Biochemist: A lone tryptophan, on a strand beside a helix, marks the site where this antibody Fv is modelled on CcmK4, a carboxysome shell protein from Synechocystis sp.

The target reads: SAQSAVGSIETIGFPGILAAADAMVKAGRITIVGYIRAGSARFTLNIRGDVQEVKTAMAAGIDAINRTEGADVKTWVIIPRPHENVVAVLPIDFSPEVEPFREAAEGLNRR

The starting Fv reads: VH: QVQLVQSGAEVKKPGASVKVSCKAFGYTFDNYAMHWVRQAPGQGLEWVGWIIPIFGSTNYAQKFQGRVTMTRDTSISTAYMELSRLRSDDTAVYYCARTLLSGSDGLIWGQGTMVTVSS VL: DIQMTQSPSSVSASVGDRVTIACRASESISDELNWYQQRPGKAPQLLIYAADNLASGVPSRFSGSGSGTDFTLTINSLQPEDFATYYCQQYANKFYTFGGGTKLEIK

Co-folded model of the target and the binder:
């Protein structure tokens, strides 16, 4: 199957990550595949999709964080074709829980 | 070699606009945030805002909201800062600086661009 | 905006002295603070990041400490090249701010 890009963004505060997550899925054909809560109220979201869709989604997520009082974007990365060994180990792979959203993002839910 | 090269000094009248450029060399321009910081003569440093080139997303200090516009052209690895409705207290050296959004080692500064606003 | 207050605004010291510069934030910024050195006529340079980490190429006589609201930059055994202005800067929220600066003059 086609290999998806991965986008990862770290922000301060749950309201920020919530706003980012919602804005991302609405703006791009991407799937949220996980999030990581770290100390000091830091949250990381991991998304998958075609590289251009990941870029569009992340731009929307960052804009949503910037509009959220108290929130701040700390860092981000896009890896267009993550190595399969990386996908096998890090929490950036599709899981059974998110597979229905992958199918929607990849074309079954076109509108 | 990693470096940032800025456009030359500008002299402007009150009410005008200025656009300063910052060209990046030696690294992948798209992947790093670009900040703008200014320093009036004999004064301290003042953050103006940032742009993330790959996304085009910006964030401006509240003081400059409505007067500053930050843009980029990724095809020539160049960031721009435009400040409108200039007044004499905008006279300063304007620096671009490459960094990640959060603090980290790897910060690189341009040489600075003097903008003088006088009637 | 988070206000950053530096003290002192200037200090005179001799080569070999130990110098301490303070920076206070108006609210907690955890460890999200940088220190910069700016020599006259030059762009600032990163000295310390994340409150206590030396940037690449910075001599070990420099050190940073603090967390929350109170931060300190220390220069052990002052050298002639350390004559400069020092700034703290917070990045804890999206509106970054600098301290007012501390000018270090060599006696």
């Amino acid at each position: 199957s086609a290999q998806s890009a991965v986008g990862s963004i770290e922000t301060i505060g749950f309201p920020g990550i919530l706003a980012a997550a919602d804005a991302m899925v609405k703006a791009g054909r991407i799937t949220i595949v996980g999030y990581i809560r770290a100390g000091s109220a830091r949250f990381t979201l991991n998304i998958r999709g075609d590289v251009q869709e990941v870029k569009t989604a992340m731009a929307a997520g960052i804009d949503a964080i910037n509009r959220t009082e108290g929130a701040d974007v700390k860092t981000w990365v896009i890896i267009p074709r993550p190595h399969e060994n990386v996908v096998a180990v890090l929490p950036i792979d599709f899981s059974p829980e998110v597979e229905p959203f992958r199918e929607a993002a990849e074309g079954l839910n076109r509108r | 070699q990693v470096q940032l090269v800025q456009s030359g000094a500008e002299v402007k009248k009150p009410g005008a606009s200025v656009k300063v450029s910052c060209k990046a060399f030696g690294y992948t321009f798209d992947n790093y945030a670009m900040h703008w910081v200014r320093q009036a003569p004999g004064q301290g440093l003042e953050w103006v805002g940032w742009i993330i080139p790959i996304f085009g997303s910006t964030n401006y200090a509240q003081k400059f909201q409505g007067r500053v516009t930050m843009t980029r052209d990724t095809s020539i690895s160049t960031a721009y800062m435009e400040l409108s409705r200039l007044r004499s207290d905008d006279t300063a050296v304007y620096y671009c600086a490459r960094t990640l959004l959060s603090g980290s080692d790897g910060l690189i500064w341009g040489q600075g661009t003097m903008v003088t606003v006088s009637s | 905006d988070i206000q950053m207050t530096q003290s002192p605004s200037s200090v005179s010291a001799s080569v070999g002295d130990r110098v301490t510069i303070a920076c206070r934030a108006s609210e907690s910024i955890s460890d999200e603070l940088n220190w910069y050195q700016q020599r006259p006529g030059k762009a600032p340079q990163l000295l310390i990041y994340a409150a206590d980490n030396l940037a690449s190429g910075v001599p070990s006589r420099f050190s940073g400490s603090g967390s929350g609201t109170d931060f300190t930059l220390t220069i052990n055994s002052l050298q002639p090249e350390d004559f400069a202005t020092y700034y703290c800067q917070q990045y804890a929220n999206k509106f970054y701010t600098f301290g007012g600066g501390t000018k270090l003059e060599i006696k």

How do they meet?

Structural biologist: Every structure and binding outcome here is computed, and none is measured. Numbering runs sequentially along each chain; HC and LC mark the binder's heavy and light chains, and unprefixed residues are the target's. CDR-H2 lies across W76 and the helix bearing A59 and I62, while the light chain meets a charged patch of R42, D72 and K74.

Biochemist: Give a verdict on HC S102T: tighter, looser or the same binding?

Structural biologist: Far looser, by prediction. HC S102, in CDR-H3, only grazes K74, yet with threonine the Fv cannot be placed reliably. That faint contact doesn't explain why an added methyl costs so much. The start remains the running best.

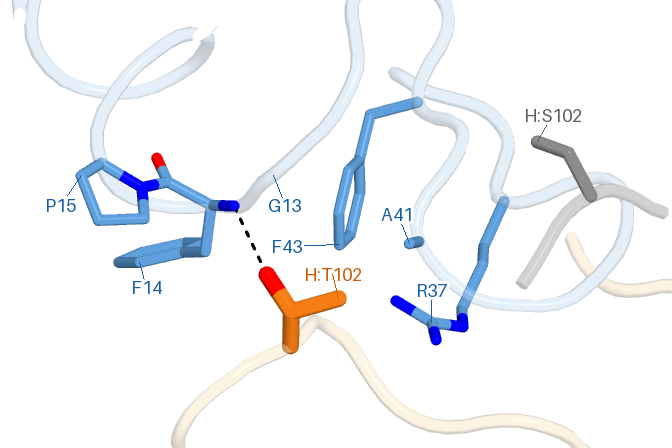
HC S102T, with the old binder overlaid on the new pose, shows the old side chain in gray, the new in orange, and target residues including F14, R37 and F43 in blue. Only one of the repeated predictions is pictured each time, with dashes for its possible hydrogen bonds; the discussion ignores those that don't recur across predictions.

Biochemist: Does the LC K94Y mutant lose or gain affinity?

Structural biologist: It loses a great deal of predicted affinity. LC K94, in CDR-L3, hydrogen-bonds to the backbone of N66 and T68 and rests against D72. Tyrosine leaves the docking uncertain, plausibly because a rigid ring cannot mimic a flexible amine reaching backbone carbonyls.

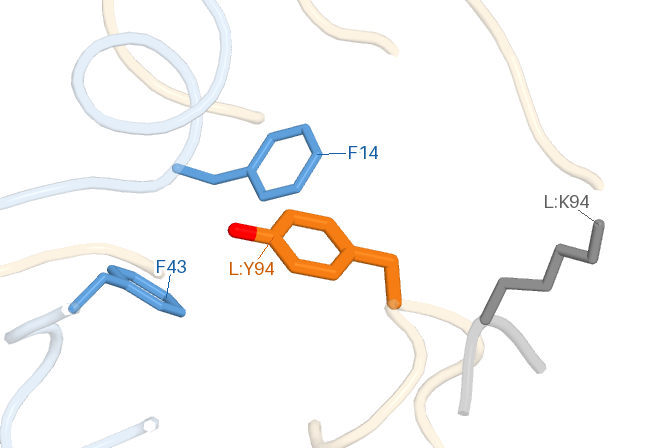
LC K94Y is overlaid on the new pose with target F14 and F43.

Biochemist: Is HC F55W with LC K94H a stronger or weaker binder than the running best?

Structural biologist: Much weaker, as modelled, with no dependable placement. HC F55, in CDR-H2, nestles among K55, M58, A59, I62, W76 and I78. Tryptophan may crowd that largely hydrophobic patch, or histidine may fall short of the backbone that LC K94 reaches; the effects can't be separated.

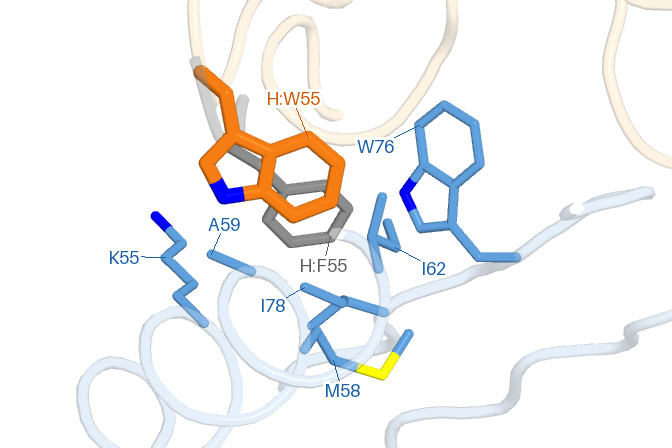
HC F55W is shown with target M58, I62, W76 and I78.

Biochemist: Should HC S102T with LC Y96R be considered a downgrade?

Structural biologist: No, a large predicted upgrade, and both edits enter the running best. LC Y96 has no lasting contact, whereas arginine there forms a salt bridge with D72. HC T102 now leans on K74. Since the threonine alone fares badly, the arginine makes the difference, probably by pairing with that acidic side chain.

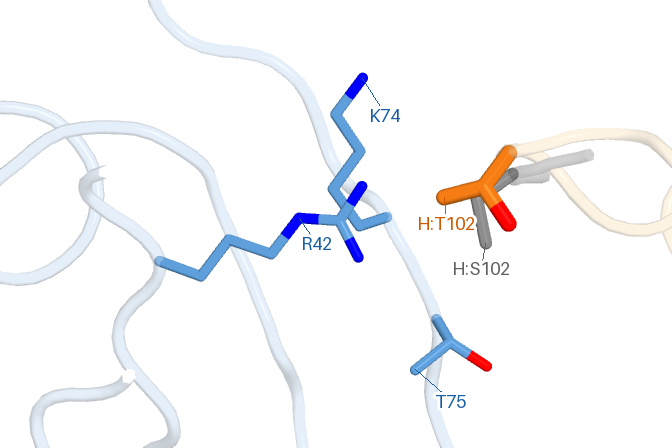
HC S102T is shown with target R42, K74 and T75.

Biochemist: What's the effect of HC L101Y with HC G103L on binding?

Structural biologist: Neutral, by prediction, so neither is kept. Tyrosine gives up the contacts HC L101 makes with V73 and W76, while the new HC L103 covers V73, K74 and W76. HC T102 leaves K74 to touch W76 and hydrogen-bond to T75. CDR-H3 seems to trade one grip on the strand for another.

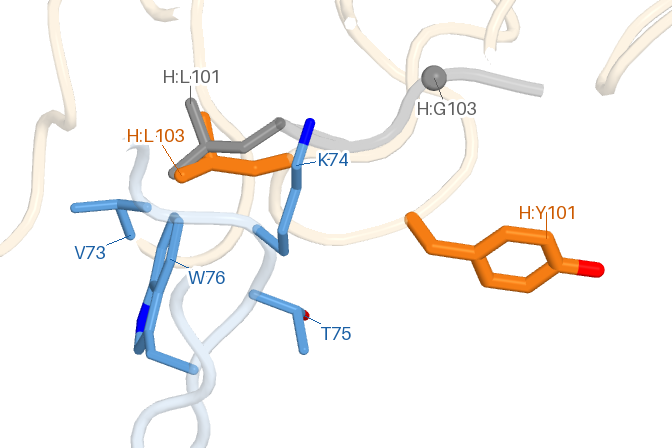
HC G103L and HC L101Y are overlaid on the new pose with target V73 through W76.

Biochemist: Tighter or looser binding after HC S57V?

Structural biologist: Slightly tighter in the model, and it is carried forward. The CDR-H2 serine hydrogen-bonds to D63; valine instead sits against A59, I62 and D63. Covering nonpolar helix surface appears to be worth a little more than that bond.

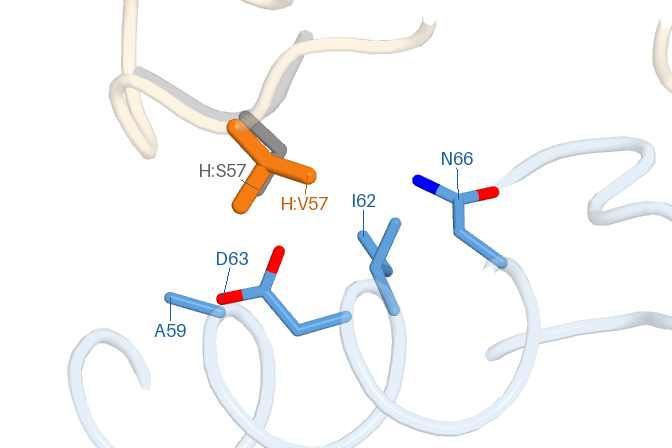
HC S57V is shown with target A59, I62, D63 and N66.

Biochemist: And your verdict on HC A33V with HC L101V?

Structural biologist: About the same predicted binding, so the running best stands. In CDR-H1, valine rests on W76, which alanine only brushes. HC V101 contacts T75 where leucine meets V73, and HC T102 gains hydrogen bonds to the backbone of V73 and K74. The added contacts bring no clear benefit.

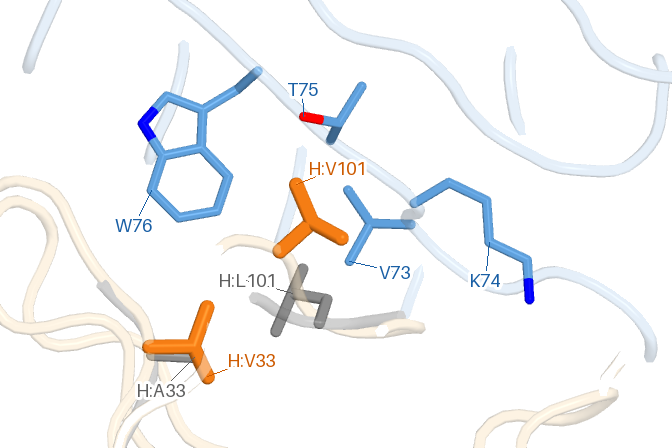
HC L101V and HC A33V are shown with target V73 through W76.

Biochemist: Does LC N93S gain or lose affinity?

Structural biologist: Neither, as computed, and it is set aside. Both asparagine and serine merely skim D72, which suggests a peripheral position, although neighbouring LC K94 picks up a hydrogen bond to the I65 backbone.

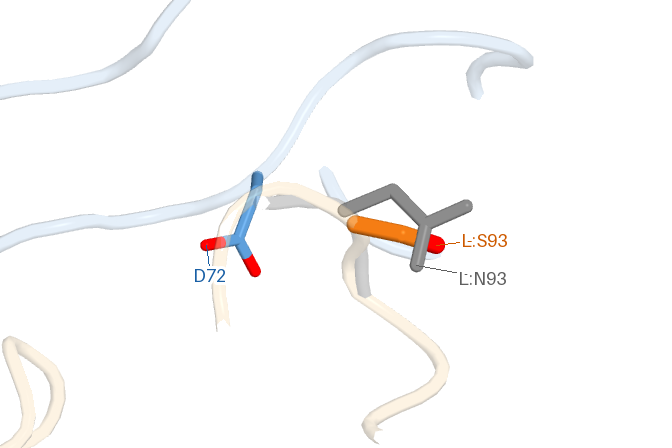
LC N93S is shown with target D72.

Biochemist: Is the mutant with HC V57S and LC A55E stronger or weaker?

Structural biologist: Weaker, by prediction. Serine recovers its bond to D63 but surrenders valine's packing, while HC I52 loses I62 and HC T58 loses its backbone hydrogen bond to N66. LC position 55, in CDR-L2, stays off the target either way. A looser hold on the helix fits the earlier valine result, though the glutamate may contribute.

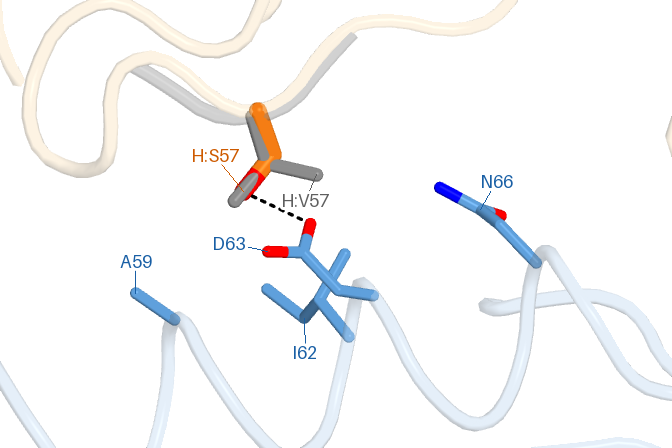
HC V57S is shown with target A59, I62, D63 and N66.

Biochemist: Would LC F95Y count as a downgrade?

Structural biologist: No, essentially a lateral move in the model, and it isn't kept. Neither ring holds a contact with the target, so the hydroxyl presumably has little to offer. HC L101 gains a backbone hydrogen bond to T75 without evident benefit.

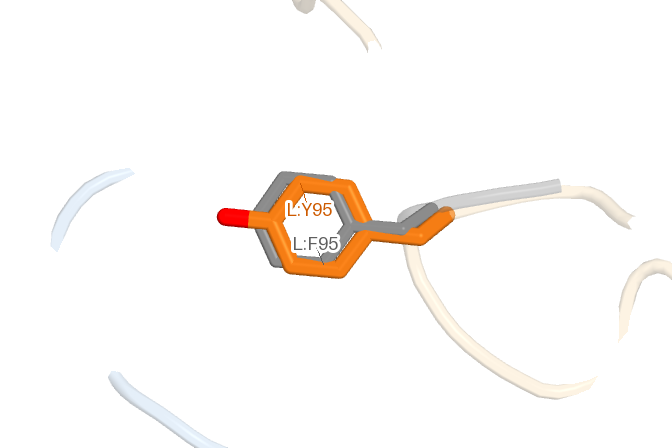
LC F95Y is shown with no target residue close enough to draw.

Biochemist: What effect does HC L101Y with LC N93S have on binding?

Structural biologist: Positive, as predicted, and this becomes the running best. Tyrosine abandons leucine's contact with V73 without finding a steady partner, and LC S93 still just skims D72. Elsewhere, HC S104 gains a backbone-to-backbone hydrogen bond with K74, and LC K94 bonds to the I65 backbone. LC N93S alone is neutral, which points to the tyrosine, perhaps through reshaping CDR-H3. Context seems to matter, since it brings no gain alongside HC G103L.

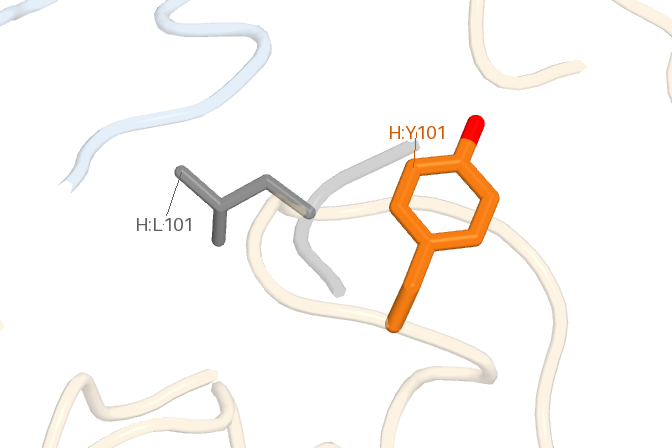
HC L101Y is overlaid on the new pose, with no target residue close enough to draw.

Biochemist: Tighter or looser after HC I52M with HC V57K?

Structural biologist: Far looser, the prediction says, with no trustworthy docking. HC I52 lies against I62 and W76, and HC V57 against A59 and I62. Long, flexible replacements, one charged, may suit that hydrophobic surface poorly, but neither edit is isolated.

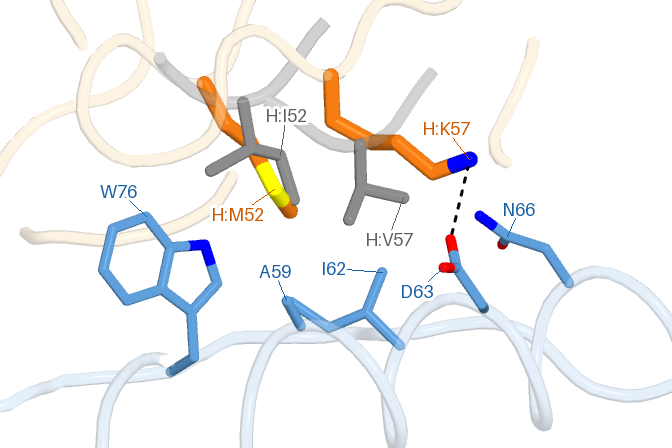
HC V57K and HC I52M are shown with target A59, I62, D63 and W76.

Biochemist: What's the verdict on HC G103M?

Structural biologist: The same, near enough, in predicted binding, so glycine stays. It only brushes K74, T75 and W76, whereas methionine presses on V73, K74 and W76 and pairs its backbone with that of K74. HC I54 gains W76 and HC T102 rearranges its contacts, but HC S104 loses its bond to K74 and LC K94 its bond to I65. Gains and losses apparently cancel.

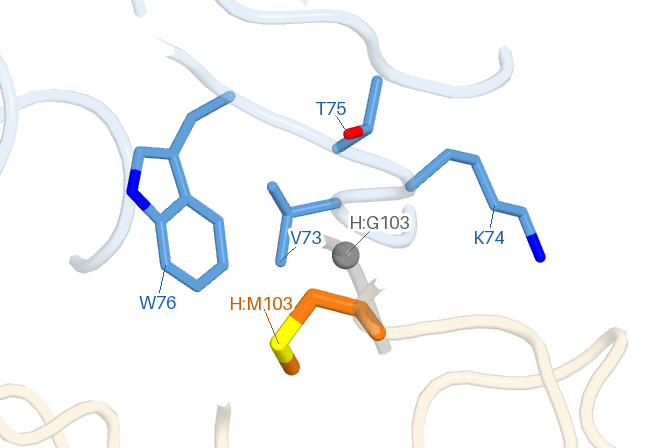
HC G103M is shown with target V73 through W76.

Biochemist: Does HC V57A with LC E32D lose or gain affinity?

Structural biologist: It loses heavily in the model. Alanine keeps I62 but no longer reaches A59, while aspartate, in CDR-L1, preserves the salt bridges with R42 and K74. HC Y101 and LC A92 gain strand contacts, but HC I54 and HC F55 leave K55, and HC T102 loses its backbone bond to T75. The shorter side chains may shift the whole Fv; either could be responsible.

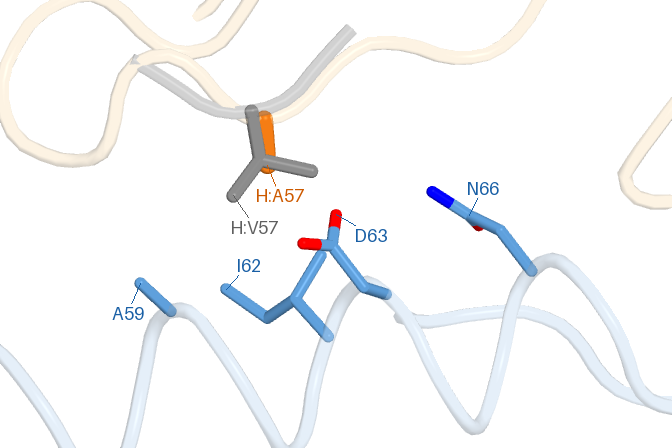
HC V57A is shown with target A59, I62, D63 and N66.

Biochemist: Is HC T102Y stronger or weaker than the running best?

Structural biologist: Neither; it is predicted to be about on par, and threonine stays. Tyrosine keeps the backbone hydrogen bond to T75 but loses the side-chain one. K74 gains a bond from the LC A92 backbone and loses that from HC S104. The threonine hydroxyl looks dispensable here.

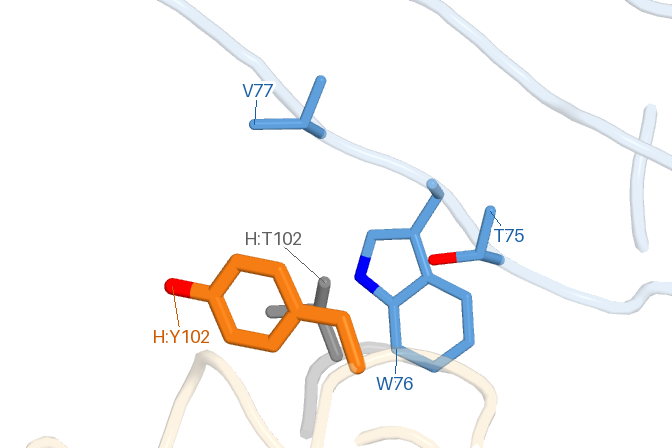
HC T102Y is shown with target T75, W76 and V77.

Biochemist: Is HC T102F with LC R96K a downgrade?

Structural biologist: Yes, a predicted downgrade. Phenylalanine loses threonine's bonds to T75, while lysine retains the salt bridge with D72. HC L100 and HC Y101 find new contacts, but HC S104 releases K74, and LC K94 loses its I65 bond and its packing against N66. The cause could be a displaced CDR-H3, lysine's narrower hydrogen-bonding reach compared with arginine, or both.

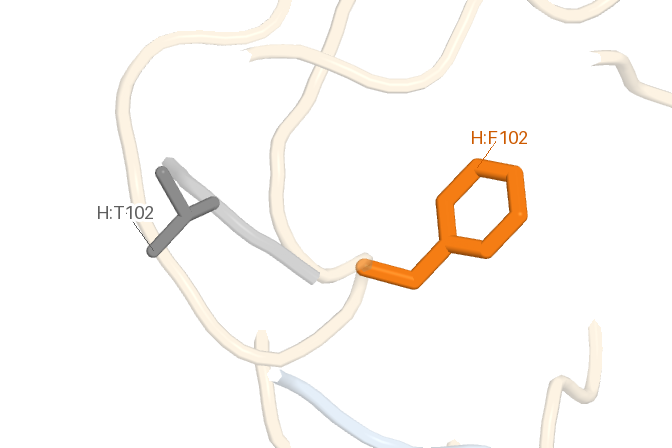
HC T102F is overlaid on the new pose, with no target residue close enough to draw.

Biochemist: What does HC N59Y do to binding?

Structural biologist: Negative, and strongly so in the prediction. The CDR-H2 asparagine rests against N66, and with tyrosine no convincing complex emerges. HC W50, HC T58 and LC K94 also converge on N66, so there may be no room for another ring.

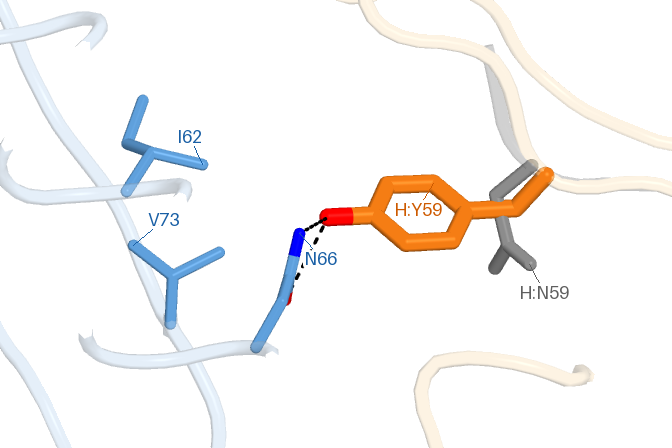
HC N59Y is overlaid on the new pose with target I62, N66 and V73.

Biochemist: Tighter or looser with HC F55S?

Structural biologist: Far looser, as computed. Serine retains A59 and I62 but loses K55, M58, W76 and I78. Its neighbours rearrange: HC I54 reaches I78 and the HC D30 backbone bonds to W76, while HC W50 leaves N66 and V73. This single edit suggests that filling the hydrophobic patch between helix and strand is central to the interface.

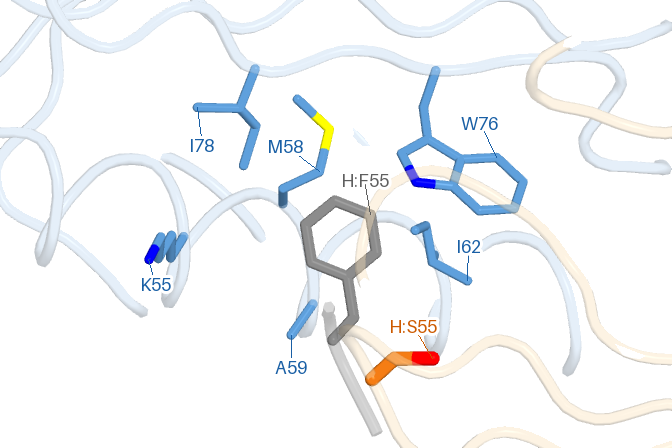
HC F55S is shown with target K55, M58, A59, I62, W76 and I78.

Biochemist: Give a verdict on HC A33W with LC E32W.

Structural biologist: Much looser by prediction, with the Fv's position unresolved. HC A33 just touches W76, and although valine is tolerated there alongside HC L101V, tryptophan may be too large. Replacing LC E32 also removes the charge that pairs with R42 and K74. Either could account for the loss.

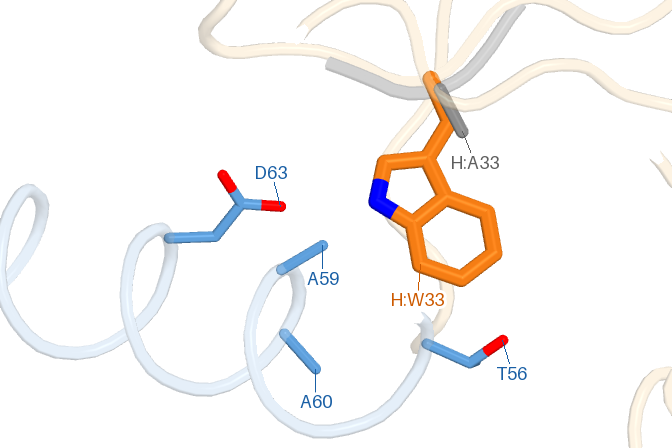
HC A33W is overlaid on the new pose with target T56, A59, A60 and D63.

Biochemist: Which design comes out best overall?

Structural biologist: The one carrying HC S57V, HC L101Y, HC S102T, LC N93S and LC Y96R. It is predicted to bind far better than the start, with a confidently modelled interface.

Its sequence is: VH: QVQLVQSGAEVKKPGASVKVSCKAFGYTFDNYAMHWVRQAPGQGLEWVGWIIPIFGVTNYAQKFQGRVTMTRDTSISTAYMELSRLRSDDTAVYYCARTLYTGSDGLIWGQGTMVTVSS VL: DIQMTQSPSSVSASVGDRVTIACRASESISDELNWYQQRPGKAPQLLIYAADNLASGVPSRFSGSGSGTDFTLTINSLQPEDFATYYCQQYASKFRTFGGGTKLEIK

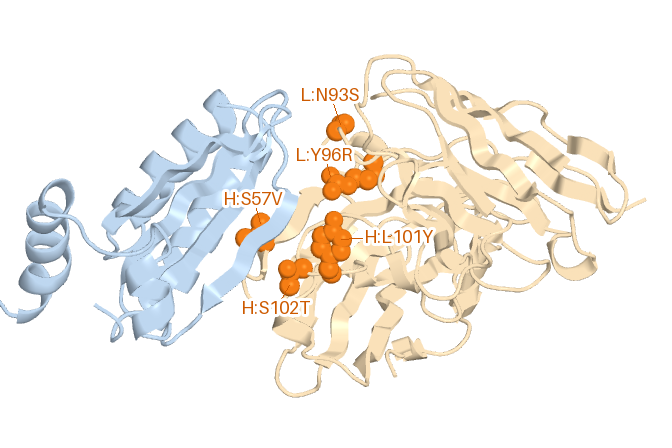
The whole final complex shows the target in pale blue, the binder in pale orange, and side chains that differ from the start as orange spheres.

Biochemist: So what does this target want from a binder?

Structural biologist: The predictions favor hydrophobic cover over the helix and W76: phenylalanine at HC 55, supported by isoleucine at HC 52 and, by a small margin, valine at HC 57. On the charged patch they favor complementary partners, with arginine at LC 96 for D72 and glutamate at LC 32 for R42 and K74, plus lysine at LC 94 for the backbone at the helix's end.

CDR-H3 holds K74 and T75 mainly through its backbone. Tyrosine at HC 101 seems to help indirectly, while extra packing from HC 103 brings no net gain.

The predictions argue against serine at HC 55 and tyrosine at HC 59 or LC 94. Less certainly, because those edits come in pairs, they discourage long side chains at HC 52 and HC 57, tryptophan at HC 33 or HC 55, and replacing LC E32 or LC R96, even with a residue of the same charge.